# Editing a minibinder against a STAS/SEC14 domain-containing protein

The target is a STAS/SEC14 domain-containing protein from Fulvivirga imtechensis AK7.

Target sequence: MNQTLYTSEILNCQYDTETGIFYKYYSGNVEFDDIVYSWNEIIENGLIPQKTRKFLLDYSKANYVSGPETARKIAQFYKQNKRIFSGTKIALIMQRPNQVIFPILVDAECSFMSVKPFYTLNGARDWLS

Starting binder: SKEEEIEKLLRKIFKVLRENFGYSEKKADRVIDKIEEHEEEDDDEFIDLLEGILDMLKKENNN

Backbone model:
């Protein structure tokens, strides 16, 4: 059962109480600033259920417009928020080659968490389980 | 062969990670391993993936 926790023009966040997965569904053009802004909104408003350890970021309907140069910037954001992200898994649904390298680079920068791209929701859910 | 082309592309990606991103050998190896975990069953599709990755990494470092 999914509960909608946040909605904007480019992002819909839902939490599945059965699996403990926090979903972020992106749409439209998504840049580095959108990613950081949406995380800060979610964190500052206490919208992440306690003890959440599993995140799924679905970019399948979005166009990620920042290049892999932003991977270090996103990694720094996660490092600054280890109280949230340490010990967590983030699965990203990304389908194009020029997008896939981004989460791989973030994972390389963040040894305290796991970040992995997938082509399908089923693959991501299997990895998160 | 396609296997040889794949191996050449992986070596190029490793080199870019080491030389242009300053990654240690261990970190660059982990990135290569993660790319290989994303392997396509079709070698042509995997070659396309690796070429796209290499292009993206080179663009970031060729400002």
């Amino acid at each position: 059962m999914n509960q909608t926790l946040y909605t904007s023009e480019i992002l819909n966040c839902q939490y599945d109480t059965e699996t403990g997965i926090f979903y972020k569904y992106y749409s439209g053009n998504v840049e580095f600033d959108d990613i950081v802004y949406s995380w800060n909104e979610i964190i500052e408003n206490g919208l992440i259920p306690q003890k959440t350890r599993k995140f799924l970021l679905d970019y399948s309907k979005a166009n990620y417009v920042s290049g892999p140069e932003t991977a270090r910037k996103i990694a720094q954001f996660y490092k600054q928020n280890k109280r949230i992200f340490s010990g967590t898994k983030i699965a990203l649904i990304m389908q194009r080659p020029n997008q896939v390298i981004f989460p791989i680079l973030v994972d390389a920068e963040c040894s305290f968490m796991s970040v992995k791209p997938f082509y399908t929701l089923n693959g991501a859910r299997d990895w998160l389980s | 062969s396609k296997e040889e082309e794949i191996e050449k592309l992986l070596r190029k990606i490793f080199k870019v990670l080491r030389e242009n991103f300053g990654y240690s050998e261990k970190k660059a190896d982990r990135v290569i391993d993660k790319i290989e975990e994303h392997e396509e069953e079709d070698d042509d599709e995997f070659i396309d993936l690796l070429e796209g990755i290499l292009d993206m990494l080179k663009k970031e470092n060729n400002n």

All structures and outcomes here come from computation, and none has been measured in an experiment.

## 1. L49->S

In the starting design, our first template, L49 on helix 3 rests against target P97. What does the small, polar side chain of L49->S do there?

Predicted binding is reduced. Serine still reaches P97 but probably covers it less well. Elsewhere, binder E37 loses its salt bridge to target K116, and binder H38 its contacts with target F118 and its hydrogen bond to Y119.

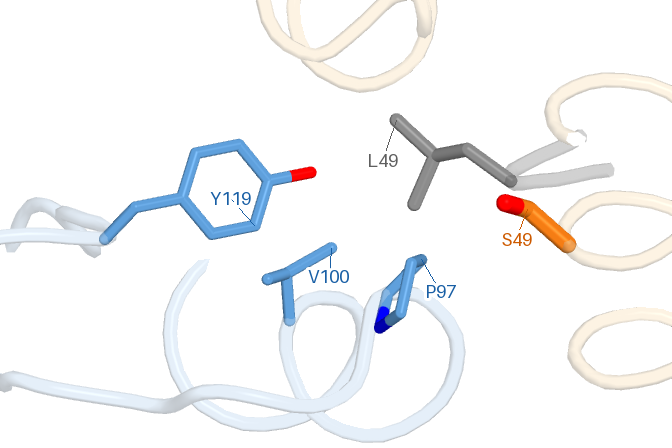
L49->S near target P97, V100 and Y119, with the old side chain gray, the new one orange and target residues blue. In every panel, a dashed line is a polar contact in that particular model; the text counts only contacts that most of the models share.

## 2. V31->G, E37->Y, E60->Y

On binder helix 2, V31 packs against target I104 and E37 pairs with target K116. On helix 3, E60 touches target P68 and E69, hydrogen-bonding to the latter's backbone. What follows from V31->G, E37->Y and E60->Y together?

Predicted affinity decreases sharply, and the binder has no reliable placement. Glycine may weaken the helix while tyrosine removes a charge pair, but these effects cannot be separated.

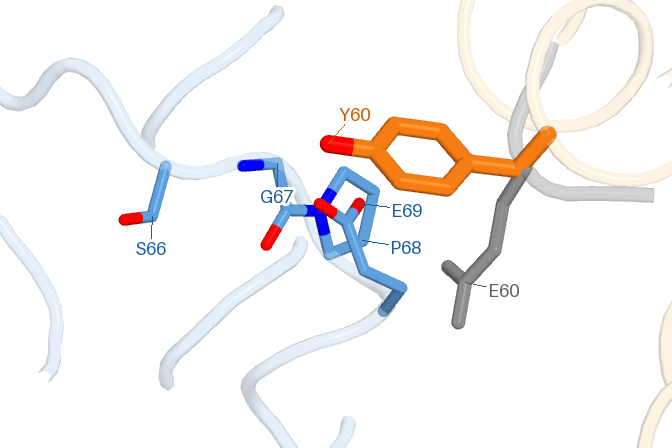
E60->Y, laid onto the template's pose, beside target G67, P68 and E69.

## 3. V31->I, L49->V, L57->Q

Binder V31 meets target I104, L49 meets P97, and L57 on helix 3 only grazes I101 and L105. How does the combination of V31->I, L49->V and L57->Q fare?

This variant's predicted binding is reduced. I31 shifts to target L105 and A108, V49 adds N98, and Q57 reaches P68. Binder K27 and E37 lose their salt bridges, which may outweigh the new contacts.

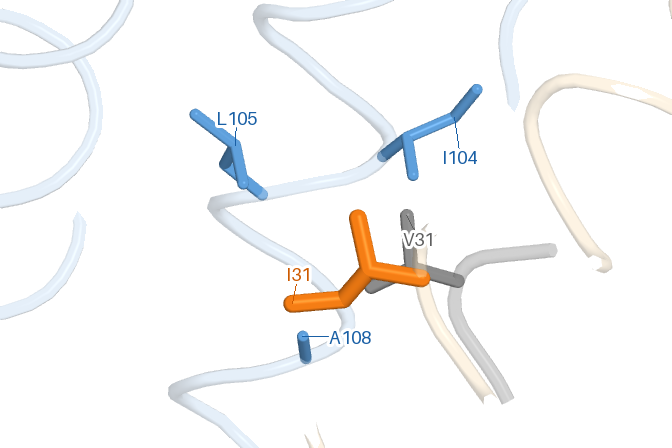
V31->I among target I104, L105 and A108.

## 4. E60->D

Binder E60 touches target P68 and hydrogen-bonds to the backbone of E69, close to that residue's negative charge. Does shortening it with E60->D matter?

Predicted binding is essentially unchanged, and the template keeps E60. Aspartate touches only P68, so losing the hydrogen bond may be offset by less repulsion.

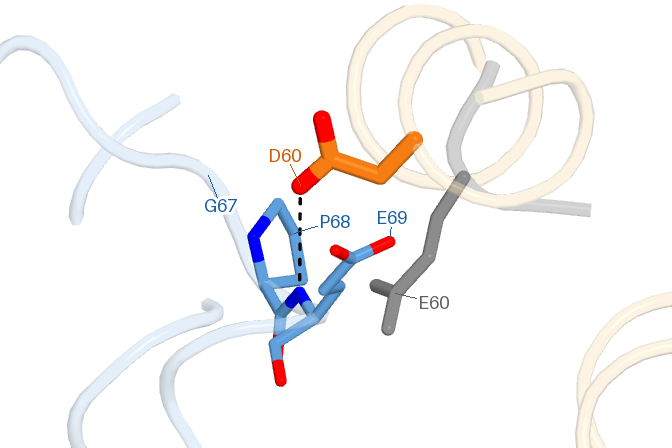
E60->D next to target G67, P68 and E69.

## 5. K34->R

K34, on binder helix 2, lies against target I104 and forms a salt bridge with D107. What comes of K34->R, which keeps the charge?

Predicted affinity increases, and this variant becomes the template. Arginine retains both interactions, packs against target K116 despite their like charges, and hydrogen-bonds to the backbone of V115. Its broad guanidinium group probably helps by serving several partners at once.

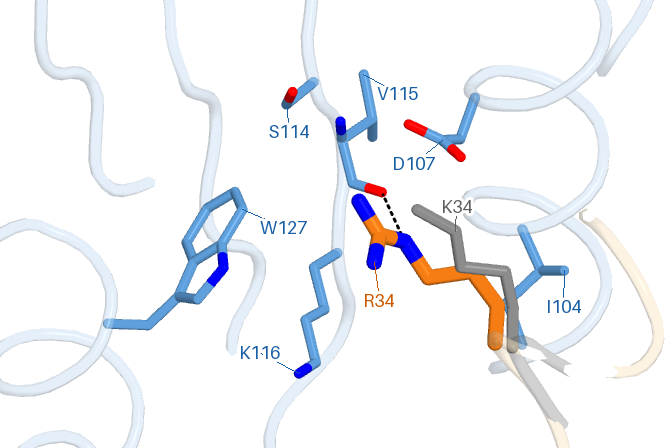
K34->R with target I104, D107, V115 and K116.

## 6. E40->R, L49->H, L57->Y

E40, in a binder loop, packs against and hydrogen-bonds to target Y119. Binder L49 and L57 touch target P97 and I101, respectively. What happens with E40->R, L49->H and L57->Y?

Predicted binding is greatly reduced. H49 hydrogen-bonds to the backbone at target P97 and N98, and Y57 reaches P68 and L105, but R40 has no lasting partner. Binder K27 loses its salt bridge and R34 its backbone hydrogen bond, suggesting that the new contacts displace more useful ones.

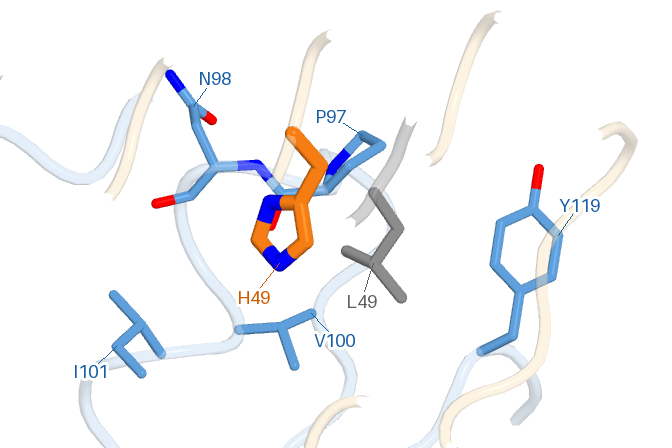
L49->H beside target P97, N98 and V100.

## 7. R34->V

Binder R34 engages target I104, D107, V115 and K116. What is the effect of a short hydrophobic residue, R34->V?

There is a large decrease in predicted affinity. Valine keeps only the packing on I104. With lysine intermediate and arginine ahead, this position appears to reward reach, positive charge and hydrogen bonding.

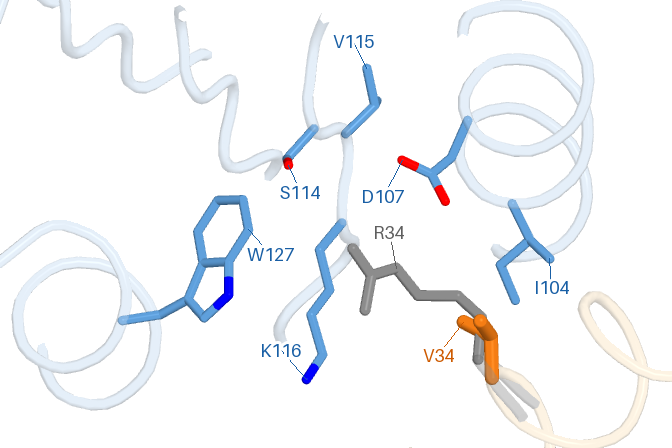
R34->V facing target I104, D107, V115 and K116.

## 8. Y23->V

Y23, in the loop between binder helices 1 and 2, packs against target L105 and E109 and hydrogen-bonds to E109. How does the interface respond to Y23->V?

Predicted binding is reduced by a wide margin. Valine merely brushes target R72, and binder K27 comes away from target A108. Tyrosine probably fits because its ring covers the leucine while its hydroxyl reaches the glutamate.

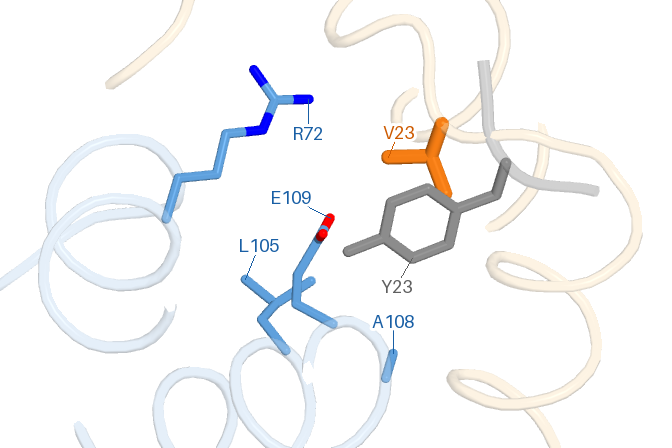
Y23->V near target R72, L105, A108 and E109.

## 9. I53->Y

I53, on binder helix 3, packs against target I101. What does an aromatic ring bring in I53->Y?

Predicted affinity decreases steeply. Tyrosine still touches I101, now joined by binder I35, but binder R34 loses target V115 and K116, and binder H38 loses target F118. The bulkier side chain may disturb how neighboring helix 2 sits.

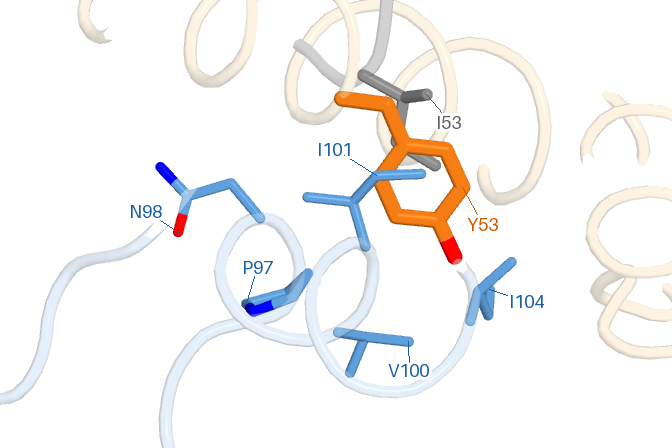
I53->Y with target P97, V100, I101 and I104.

## 10. F21->Y

F21, on binder helix 1, lies against target R72. Does adding a hydroxyl through F21->Y make a difference?

Predicted binding stays about level, so F21 remains. Tyrosine packs on target P68 and R72, with a backbone hydrogen bond to R72, while binder R34 loses target V115 and K116. Gains and losses may cancel.

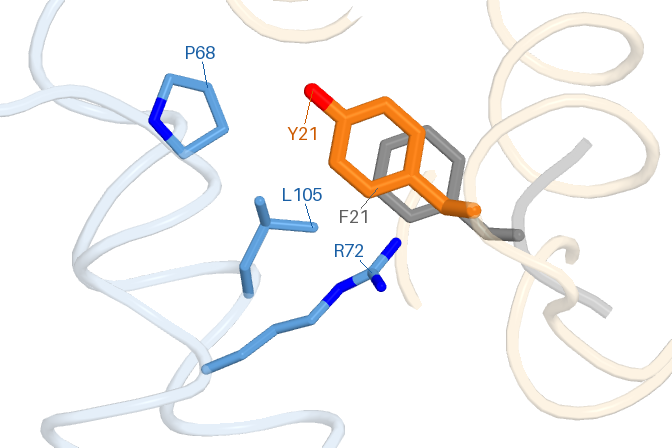
F21->Y beside target P68, R72 and L105.

## 11. H38->M

H38, on binder helix 2, touches target V100, P117, F118 and Y119 and hydrogen-bonds to Y119. What results from H38->M?

Predicted binding is improved, and M38 enters the template. Methionine packs on P117 and Y119 without the hydrogen bond. The contacts alone do not explain the gain, though a flexible, nonpolar side chain may suit this largely hydrophobic patch.

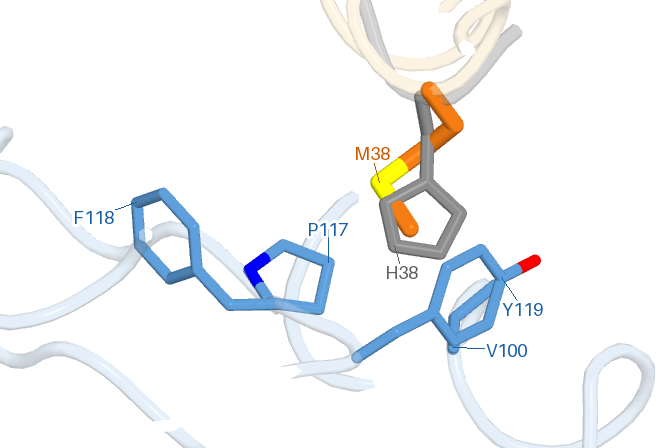
H38->M against target V100, P117, F118 and Y119.

## 12. L17->R, M56->R, E60->V

L17 on binder helix 1 grazes target L105. On helix 3, M56 packs against target N98 and F102, and E60 lightly touches P68 and E69. Where do L17->R, M56->R and E60->V lead?

Predicted affinity decreases drastically, and the complex has no dependable pose. Placing charges near hydrophobic surfaces is a plausible cause, but no edit is isolated.

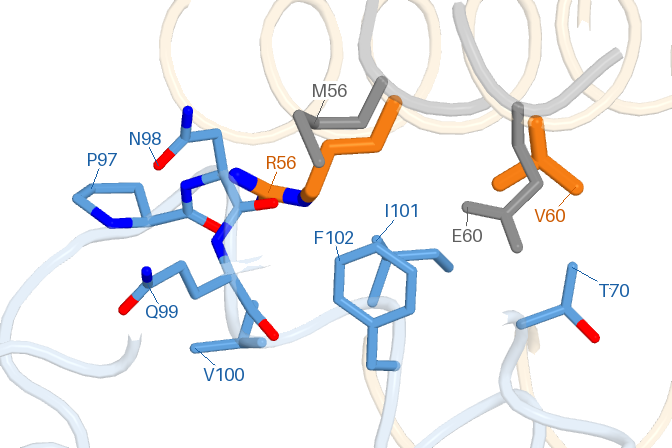
M56->R and E60->V, laid onto the template's pose, near target N98, I101 and F102.

## 13. I35->L

I35, on binder helix 2, makes only glancing contact with target I101 and I104. What changes with its isomer, I35->L?

Predicted binding is practically unchanged, and I35 stays. Leucine packs on I104 while binder K27 leaves target A108. Either hydrophobic shape seems acceptable.

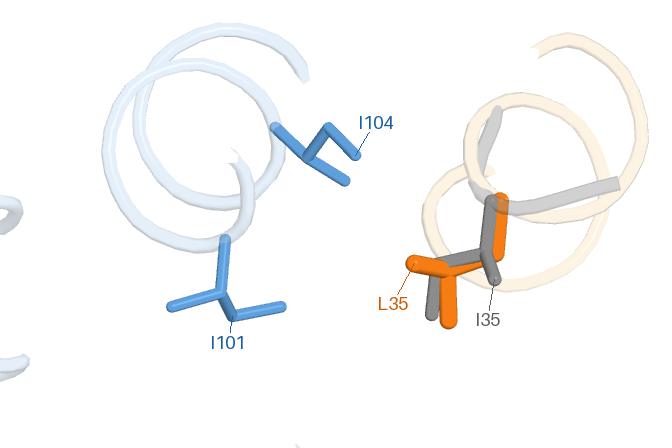
I35->L next to target I101 and I104.

## 14. F21->H, Y23->M, K27->M

Binder F21 now just brushes target R72, and Y23 engages target L105 and E109. K27, on helix 2, packs on target A108 and forms a salt bridge with E109. What do F21->H, Y23->M and K27->M produce?

The variant shows strongly reduced predicted binding. H21 touches target P68 and M27 keeps A108, but M23 scarcely reaches L105. Target E109 loses its polar partners, a likely contributor that fits the result of Y23->V.

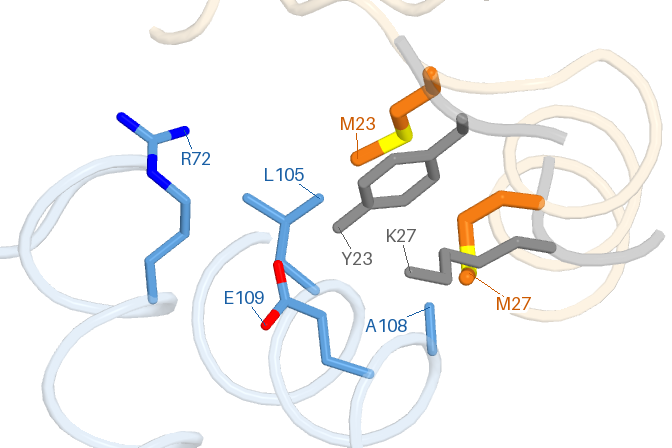
K27->M and Y23->M near target L105, A108 and E109.

## 15. F14->Y, E40->G, M56->I

In this template, binder F14 and E40 have no lasting target contact, while M56 packs on target N98 and F102. What is the result of F14->Y, E40->G and M56->I?

Predicted affinity increases, and all these edits pass into the template. I56 keeps N98 and trades F102 for I101, while Y14 and G40 make no stable contact. Hydrophobic packing at 56 may help, but so might changes to the binder's own fold, and no single edit can take the credit.

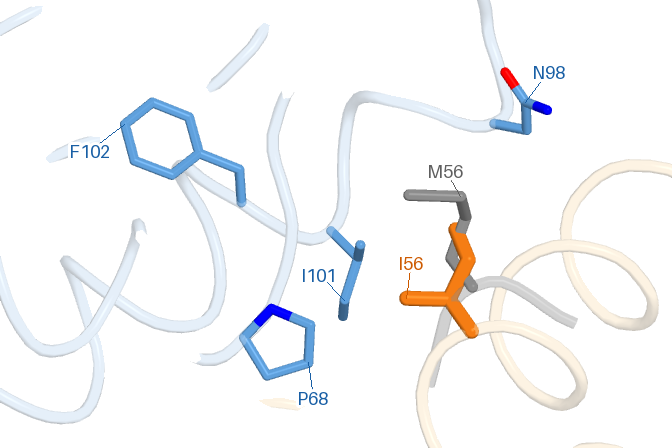
M56->I among target P68, N98, I101 and F102.

## 16. F21->Y, E37->L, I53->R

Binder F21 now rests on target P68, E37 packs against and pairs with target K116, and I53 meets target I101. What happens under F21->Y, E37->L and I53->R?

Predicted binding is severely reduced, with no trustworthy pose. F21->Y was neutral on an earlier template, so suspicion falls on the removed salt bridge, the charge introduced beside I101, or both.

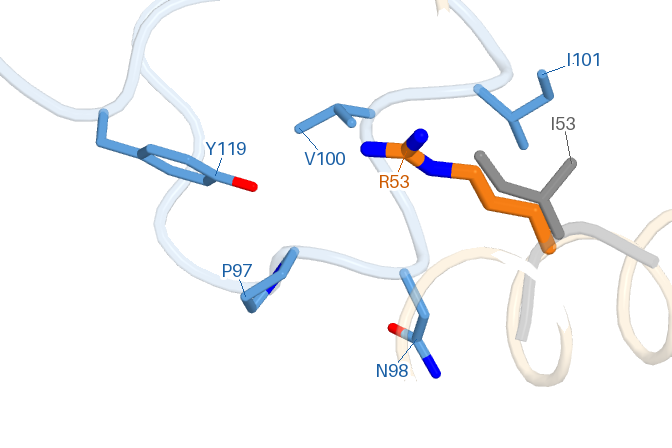
I53->R near target P97, V100 and I101.

## What this target wants from a binder

The best design is variant 15, carrying F14->Y, K34->R, H38->M, E40->G and M56->I. Its predicted binding is greatly improved over the start, and its interface is modelled with confidence.

Final binder: SKEEEIEKLLRKIYKVLRENFGYSEKKADRVIDRIEEMEGEDDDEFIDLLEGILDILKKENNN

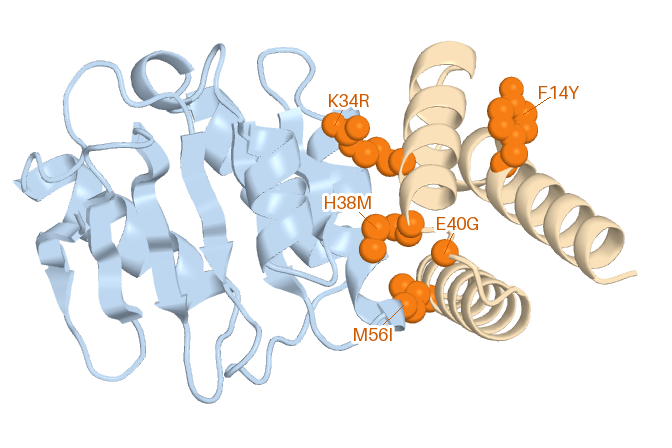
The final complex, with the target pale blue, the binder pale orange and side chains that differ from the start as orange spheres.

The predictions favor a hydrophobic center of moderately sized side chains. Binder V31 and I35 meet target I104, I53 and I56 meet I101, and L49 covers P97. Methionine is preferred to histidine at binder position 38, against target V100, P117 and Y119.

Around that center, they favor long side chains with matching polar ends. Binder R34 pairs with target D107 and reaches the V115 backbone, while Y23 covers target L105 and hydrogen-bonds to E109. The final model also has salt bridges from binder K27, R30 and E37 to target E109, D107 and K116, respectively, though none is tested alone. Conservative edits are tolerated at binder positions 21, 35 and 60.

The predictions argue against valine at binder position 23 or 34, serine at 49 and tyrosine at 53. Less certainly, since the evidence comes from combined edits, they discourage arginine in the hydrophobic center and removing the partners of target E109 and K116.